The target is a MaoC-like domain-containing protein from Candidatus Curtissbacteria.

Target sequence: MEFEPVTKEITQGMINNWADVIGDHNPIHIDEEYAKTTQFGGTIAHGTLLLAFVDQLMVRELSDRWLKGGWSFRSKIRLPVRPGDTVRVVANEVDGDINLEWLNQKDETLITGIVNFQ

Starting binder sequence: NEAFEEDWEIKLPPEVEDEEEAKKQKVTITRNGKTVIITGAELEELKKLQKEAGIPALILKLIAYLMIYDGKNPKKIAKAIKKAFEKILPDLL

Modelled complex:
């Protein structure tokens, strides 16, 4: 069963706000001059910001089933995301588990994930 | 790109009605093999924050707890999470 995707355009403003929320002001996320010198060539989003989009999807699709717990979530973050990227989170249920994939505007896989229910 | 990759695991136990059983529950958060366990008063405070604030973002709470937890005071941490989520909640939910 496929779920409706969650799509977000990633901005530096969102990244800066997330840095304040979680207290992670590593310059790779917020300092463009510093980040330009790195392998990424610019600032990148926190992986945790991207993982948080799962809540939006799961609350929308599962509501109390998600909120009541009784699950494990695993993910692997594979590619960086920069301001200006669009992230599309897709999900489908297979045998009671939920498979998750985050894709960018080029359809490259950014993150893979799985939710297992007890 | 092996140098960038991050592995996450979050385990959230089912909600239970019995308060004594609820106090025994553990939430685990693992990032790149490093695990934090939330239990006891810390877990109870996070559950209260979820109910009182109407913030449905479970993964957001757990990640924020992990990232800003200093091991000192669960109520202080819970208040900080609530205030911070109100700042960005429209962008996430």
């Amino acid at each position: 069963m496929e779920f409706e995707p969650v799509t977000k355009e990633i901005t530096q403003g969102m990244i800066n706000n997330w840095a304040d929320v979680i207290g992670d002001h590593n310059p790779i996320h917020i300092d463009e001059e510093y980040a330009k010198t790195t392998q990424f060539g610019g600032t990148i989003a926190h992986g945790t910001l991207l993982l948080a989009f799962v809540d939006q999807l799961m609350v929308r699709e599962l509501s109390d089933r998600w909120l009541k717990g009784g699950w494990s979530f695993r993910s692997k973050i594979r590619l960086p995301v920069r301001p200006g990227d669009t992230v599309r989170v897709v999900a489908n249920e297979v045998d009671g588990d939920i498979n998750l994939e985050w894709l960018n505007q080029k359809d490259e896989t950014l993150i893979t994930g799985i939710v297992n229910f007890q | 790109n092996e140098a960038f990759e991050e592995d996450w695991e979050i385990k959230l136990p089912p909600e239970v009605e019995d308060e004594e059983e609820a106090k025994k529950q553990k939430v685990t958060i693992t990032r790149n093999g490093k695990t934090v366990i939330i239990t006891g008063a810390e877990l109870e405070e996070l559950k209260k924050l979820q109910k009182e604030a109407g913030i449905p973002a479970l993964i957001l709470k757990l990640i924020a707890y992990l990232m800003i937890y200093d091991g000192k005071n669960p109520k202080k941490i819970a208040k900080a999470i609530k205030k911070a989520f109100e700042k960005i909640l429209p962008d996430l939910l």

All structures and binding effects described here are predictions from computer-built interfaces, not measurements.

The first mutant is L58→M/F85→Y. In the binder's third helix, L58 touches target W66 and L67 and hydrogen-bonds through its backbone to target D55; in the fourth, F85 meets target V21. The pair is predicted to be tolerated, without gain. M58 keeps the leucine's contacts and adds target W71, while Y85 has no stable partner. Flexible, nonpolar methionine seems an adequate substitute for leucine. The starting design remains the baseline.

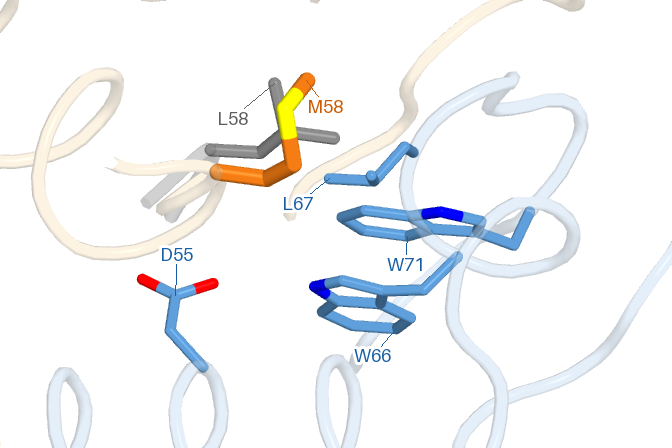
L58→M beside target D55, W66, L67 and W71, with the old side chain gray, the new one orange and target residues blue. Here and below, any dashes link polar atoms that lie close in one sampled model; the text goes by what most predictions agree on, which may be fewer bonds.

E6→W/I10→L alters the binder's opening loop and first strand. E6 contacts target I77 and pairs with its backbone; I10 touches target W71 and pairs with the backbone of target F73. This mutant is predicted to bind more weakly. Both backbone links survive, L10 trades W71 for F73, and the tryptophan finds no additional partner. These modest changes do not clearly explain the loss.

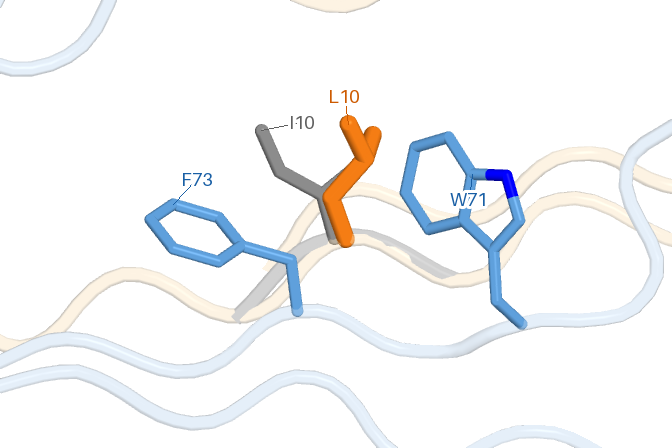
I10→L with target W71 and F73.

In N1→T/E5→M, both original loop residues are peripheral: N1 grazes target Q39 and R78, and E5 grazes target K76, I77 and R78. Predicted affinity is essentially unchanged. T1 makes no lasting contact, whereas M5 settles against target F40, I77, L79 and P80 and forms a backbone hydrogen bond with I77. Extra nonpolar contact evidently need not bring a net benefit.

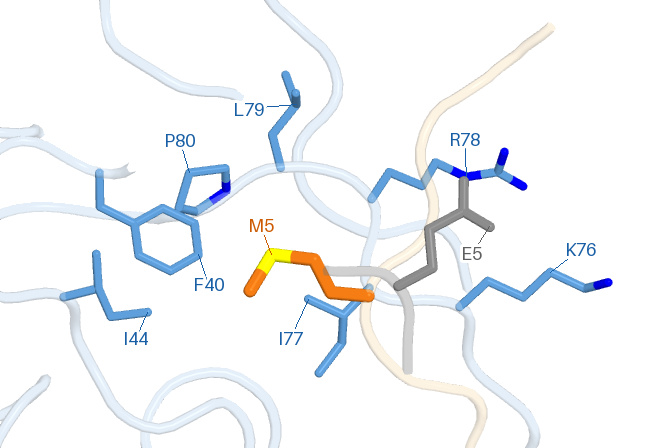
E5→M near target F40, I77, L79 and P80.

E5→W/E6→W replaces the same peripheral E5 and its neighbor, which lies along target I77. The modelled interface deteriorates. W5 rests on target R78, and W6 adds target G47 while retaining I77, but binder F4 loses I77 and binder I59 loses target V54 and F73. Such large rings may disturb how the binder sits. Both weakened mutants so far contain W6, although neither isolates it.

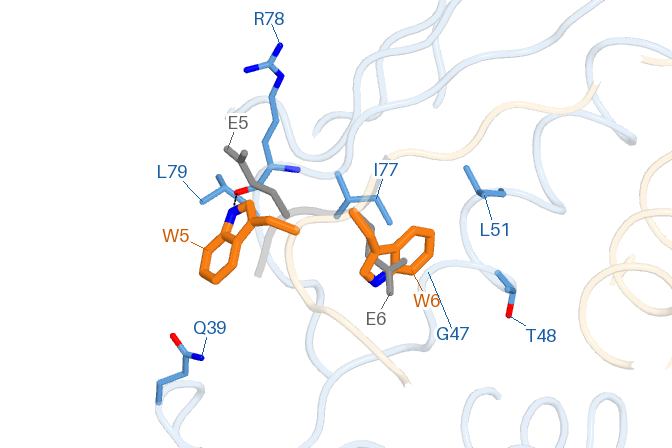
E5→W and E6→W among target G47, I77 and R78.

A57→Q/I59→L changes the start of the third helix. A57 touches target D55, while I59 bonds to D55 through its backbone and also contacts target V54, W66, W71 and F73. The replacements are predicted to be tolerated, leaving the baseline in place. Q57 still meets D55; L59 gives up the tryptophans but keeps the rest. Preserving an aliphatic side chain and the backbone bond may be sufficient here.

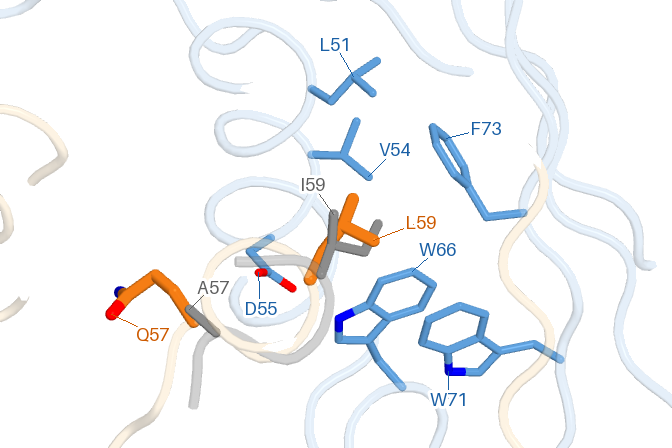
I59→L and A57→Q with target V54, D55, W66, W71 and F73.

A57→P/I63→L again replaces the alanine beside target D55, together with an isoleucine farther along the helix that contacts target T48 and L51. The mutant is predicted to bind more tightly and becomes the baseline. P57 lies against target W66, L67 and W71, L63 turns to target W18, and binder Q50 gains a hydrogen bond to the L67 backbone, although binder D7 loses its salt bridge with target K76. Proline suits a helix's first turn and offers a rigid nonpolar ring to aromatic neighbors. That could explain the gain, but L63 may share the credit.

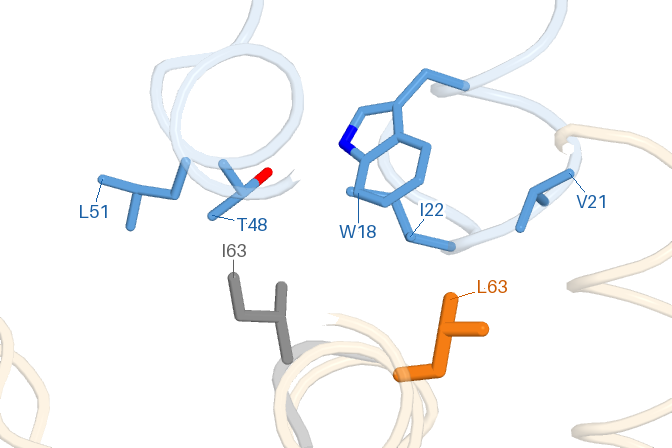
I63→L with target W18, V21, I22, T48 and L51.

On this baseline, E6→Q/L62→I replaces the glutamate paired with target I77 and a third-helix leucine touching target L51. The modelled interface holds about level, so neither is kept. Q6 still touches I77 but loses the backbone bond; I62 contacts target T48 as well as L51, while binder L63 leaves target W18. Small gains and losses may cancel.

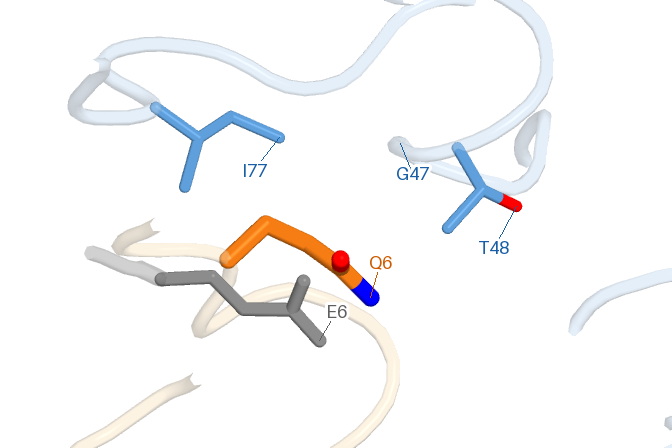
E6→Q beside target G47, T48 and I77.

L12→F/L63→D involves two binder leucines. Strand residue L12 touches target W71 and pairs with the backbone of target G70 and W71; L63 rests against target W18. The combination is expected to reduce affinity. F12 preserves the pairing and adds target G69, but D63 lies by target I22, and binder I88 also loses W18. A carboxylate in nonpolar surroundings is the likelier problem, since it sheds water with little compensation.

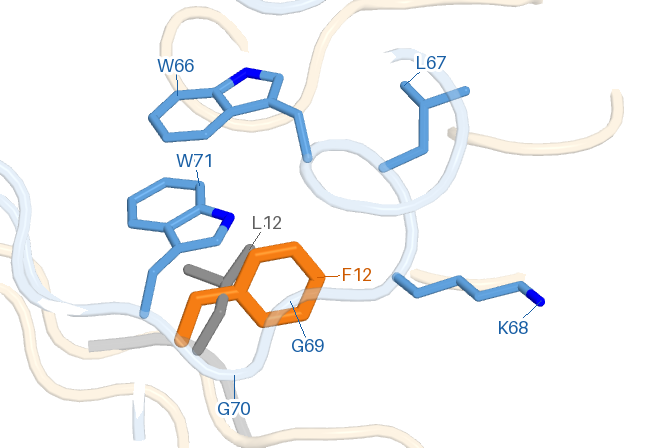
L12→F with target G69, G70, W71 and neighboring residues.

P57→A/I88→Y removes the proline from target W66, L67 and W71 and replaces a fourth-helix isoleucine that contacts target W18. It is predicted to be severely damaging. A57 only brushes the target. Y88 hydrogen-bonds to target N17 and touches target V21, but binder positions 59, 63 and 88 all lose W18. The new polar bond apparently cannot repay the nonpolar contact lost at the two sites.

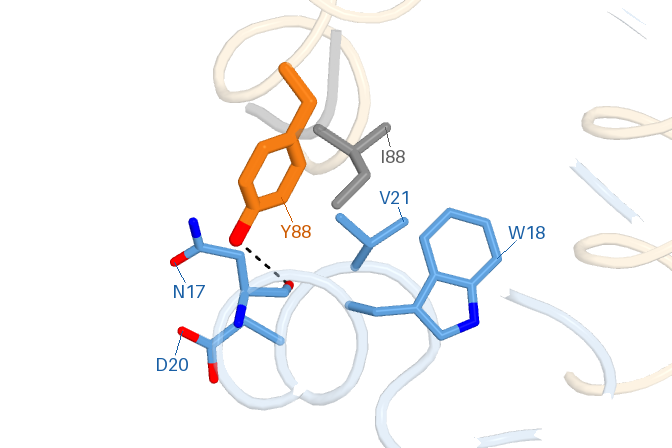
I88→Y with target N17, W18, D20 and V21.

In P57→H/I59→H, histidines replace that same proline and the isoleucine that now touches target W18 and bonds through its backbone to target D55. Binding is predicted to be much weaker. The binder shifts: H57 has no persistent contact, and H59 moves to target V59 and L67, losing the D55 bond. Polar rings probably fit poorly where compact nonpolar residues seat the end of the helix.

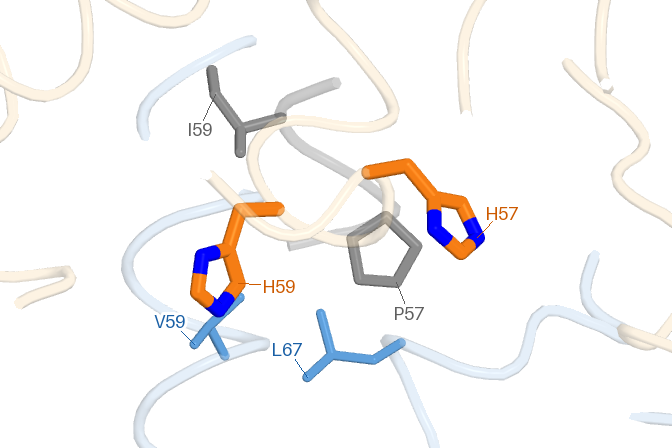
I59→H and P57→H near target V59 and L67, with the old binder superimposed on the new pose.

L62→K/I88→D puts charges in place of the binder's nonpolar contacts with target L51 and W18, respectively. The modelled interface deteriorates sharply. The binder changes position, with K62 beside target I22, D88 lacking a stable partner, and binder L66 losing target I22 and T48. Either charge could be costly to bury against these hydrophobic surfaces.

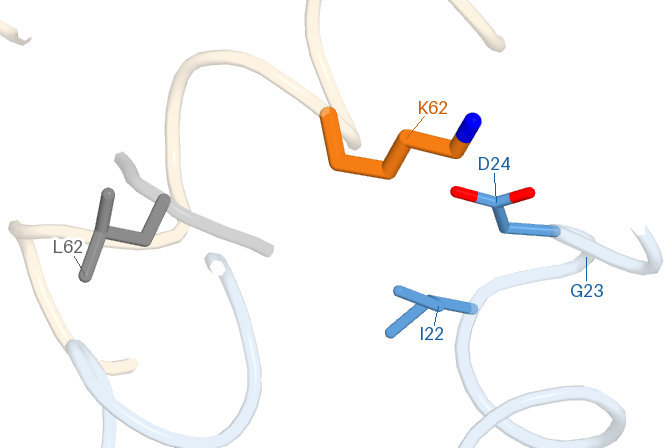
L62→K near target I22, G23 and D24, with the old binder overlaid on the new pose.

I10→V/L12→K returns to the binder strand, where I10 pairs with target F73, and L12 pairs with target G70 and W71 while touching the tryptophan. The mutant is predicted to bind about as well as the baseline, which stands. All these backbone bonds persist; V10 adds contact with F73, and K12 touches target G69 and W71. Lysine can plausibly lay its hydrocarbon stem on the target while keeping its charge in water.

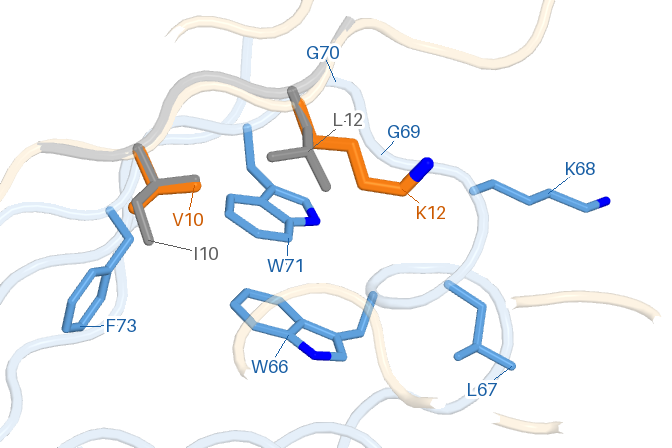
L12→K and I10→V along target G69, G70, W71 and F73.

L12→Y/L58→Y replaces the strand leucine on target W71 and the helix leucine that now contacts target V54 and F73 and bonds to target D55. The pair is predicted to be damaging. Y12 retains the strand pairing. Y58 touches only D55, without the backbone bond, while binder P57 loses target W66 and binder Q50 loses target L67. Tyrosine may be too bulky and rigid for a position that earlier accepted methionine.

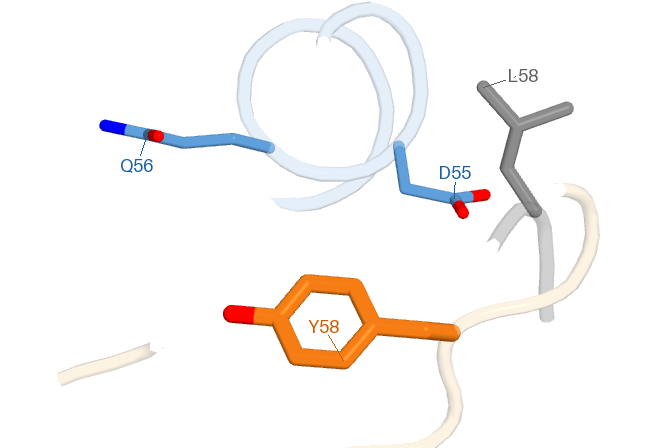
L58→Y beside target D55 and Q56, with the old binder superimposed on the new pose.

E6→Q/A84→L combines the loop position along target I77 with a fourth-helix alanine that just reaches target V21. The result is expected to reduce affinity. Q6 keeps only the backbone bond to I77. L84 makes fuller contact with V21, but binder I59 and L63 lose target W18. Since Q6 was tolerated in another pairing, the larger residue at 84 is the suspect, perhaps propping the helices away from the target.

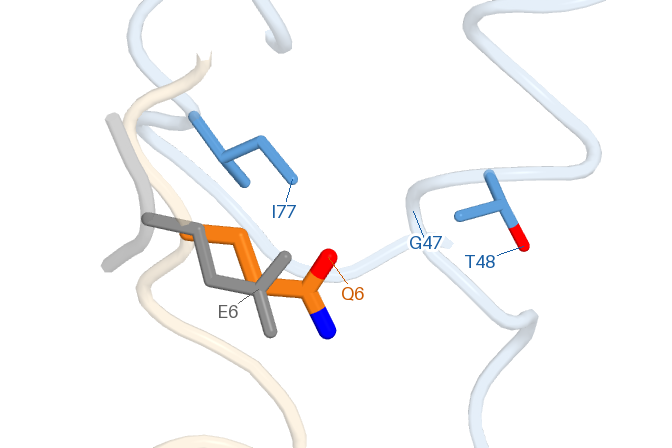
E6→Q with target G47, T48 and I77.

E15→I/L58→Y changes a loop glutamate that touches target K68 and pairs with its backbone, along with the leucine at target V54, D55 and F73. This mutant is predicted to bind far more weakly. I15 preserves both kinds of K68 contact. Y58 sits against target D55 and V59, again without its backbone bond, and binder Q50 and P57 suffer the same losses as before. The repetition implicates tyrosine, though I15 may deepen the damage.

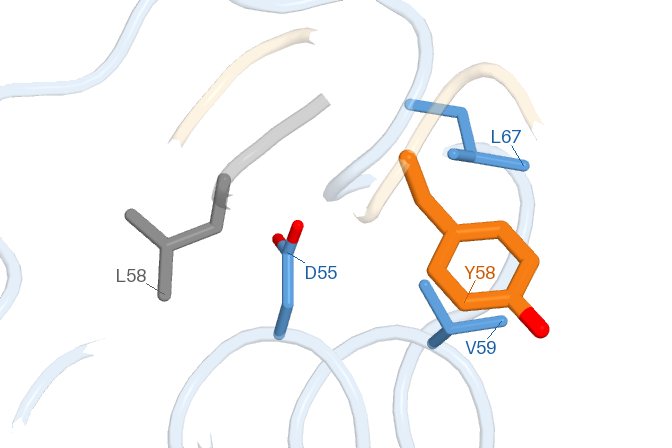
L58→Y near target D55, V59 and L67, with the old binder overlaid on the new pose.

L12→F/M67→I replaces the strand leucine paired with target G70 and W71 and a third-helix methionine that skims target V21. Both together are predicted to be tolerated, with no advantage over the baseline. F12 maintains the pairing and touches target G69 and W71; I67 remains marginal. This strengthens the inference that aspartate was the liability in L12→F/L63→D.

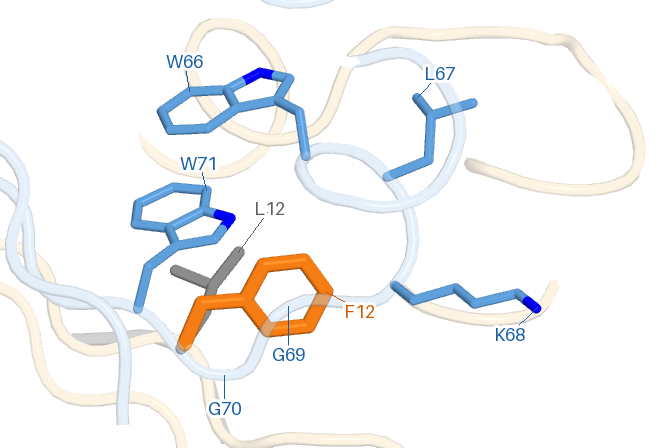
L12→F against target G69, G70 and W71.

P14→E/L62→I replaces a loop proline lying on target G70 and the helix leucine on target L51. It is expected to enhance affinity, and both replacements enter the baseline. E14 forms a salt bridge with target K68, and I62 contacts target T48 and L51, although binder E6 loses its backbone bond to target I77 and binder L63 leaves target W18. Because I62 brought no net gain alongside Q6, the new charge pair is the likelier source of improvement, though it is not tested alone.

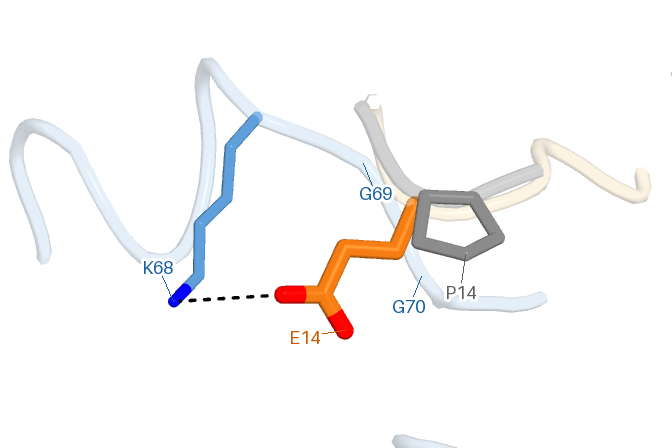
P14→E with target K68, G69 and G70.

D7→S/E15→W alters two binder loops. D7 now touches target K76 and hydrogen-bonds to the backbone of target I77, while E15 touches and pairs with target K68. Predicted binding hardly changes, and the baseline is retained. S7 only grazes the target, but binder E6 regains its backbone bond to I77, possibly compensating. W15 keeps the K68 contacts, as expected for a link made largely through the main chain.

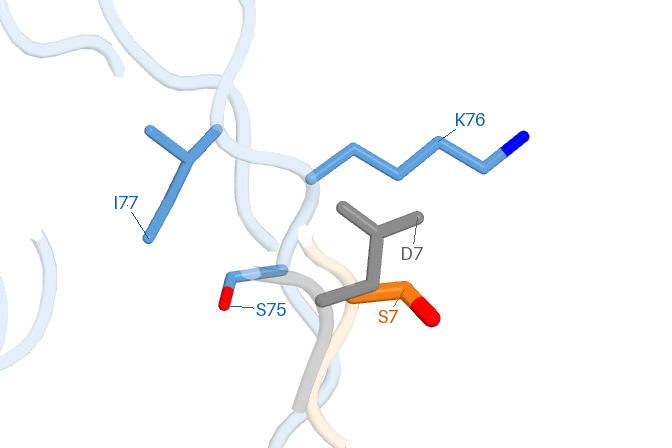
D7→S beside target S75, K76 and I77.

The best design overall carries P14→E/A57→P/L62→I/I63→L. It is predicted to bind much more tightly than the starting design, with a confidently modelled interface.

Final binder sequence: NEAFEEDWEIKLPEEVEDEEEAKKQKVTITRNGKTVIITGAELEELKKLQKEAGIPPLILKILAYLMIYDGKNPKKIAKAIKKAFEKILPDLL

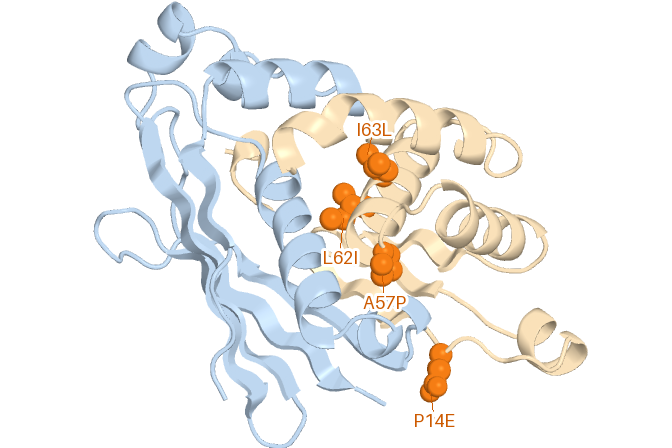
The final complex, with the target pale blue, the binder pale orange and side chains that differ from the start shown as orange spheres.

The predictions favor a binder that runs an extended chain along target K68 to I77 and covers the adjoining nonpolar surface with helices. Binder W8, I10, L12, P13 and E15 supply backbone hydrogen bonds, and positions 10, 12 and 15 accept some variety of side chain. Glutamate at 14 complements target K68. F4 on target F40 and I77 to P80, and W8 on target T48 and L51, provide aromatic contact, although neither was varied.

The helices appear more selective. The models favor proline at 57 against target W66, L67 and W71, followed by aliphatic residues at 58 and 59 whose backbones bond to target D55. They also favor nonpolar residues at 62 and 63, isoleucine at 88 against target W18 and V21, and a small residue at 84. With the caution that every replacement was made in a pair, the predictions argue against charges at 62, 63 or 88, histidines at 57 and 59, tyrosine at 58 or 88, and tryptophan at 6.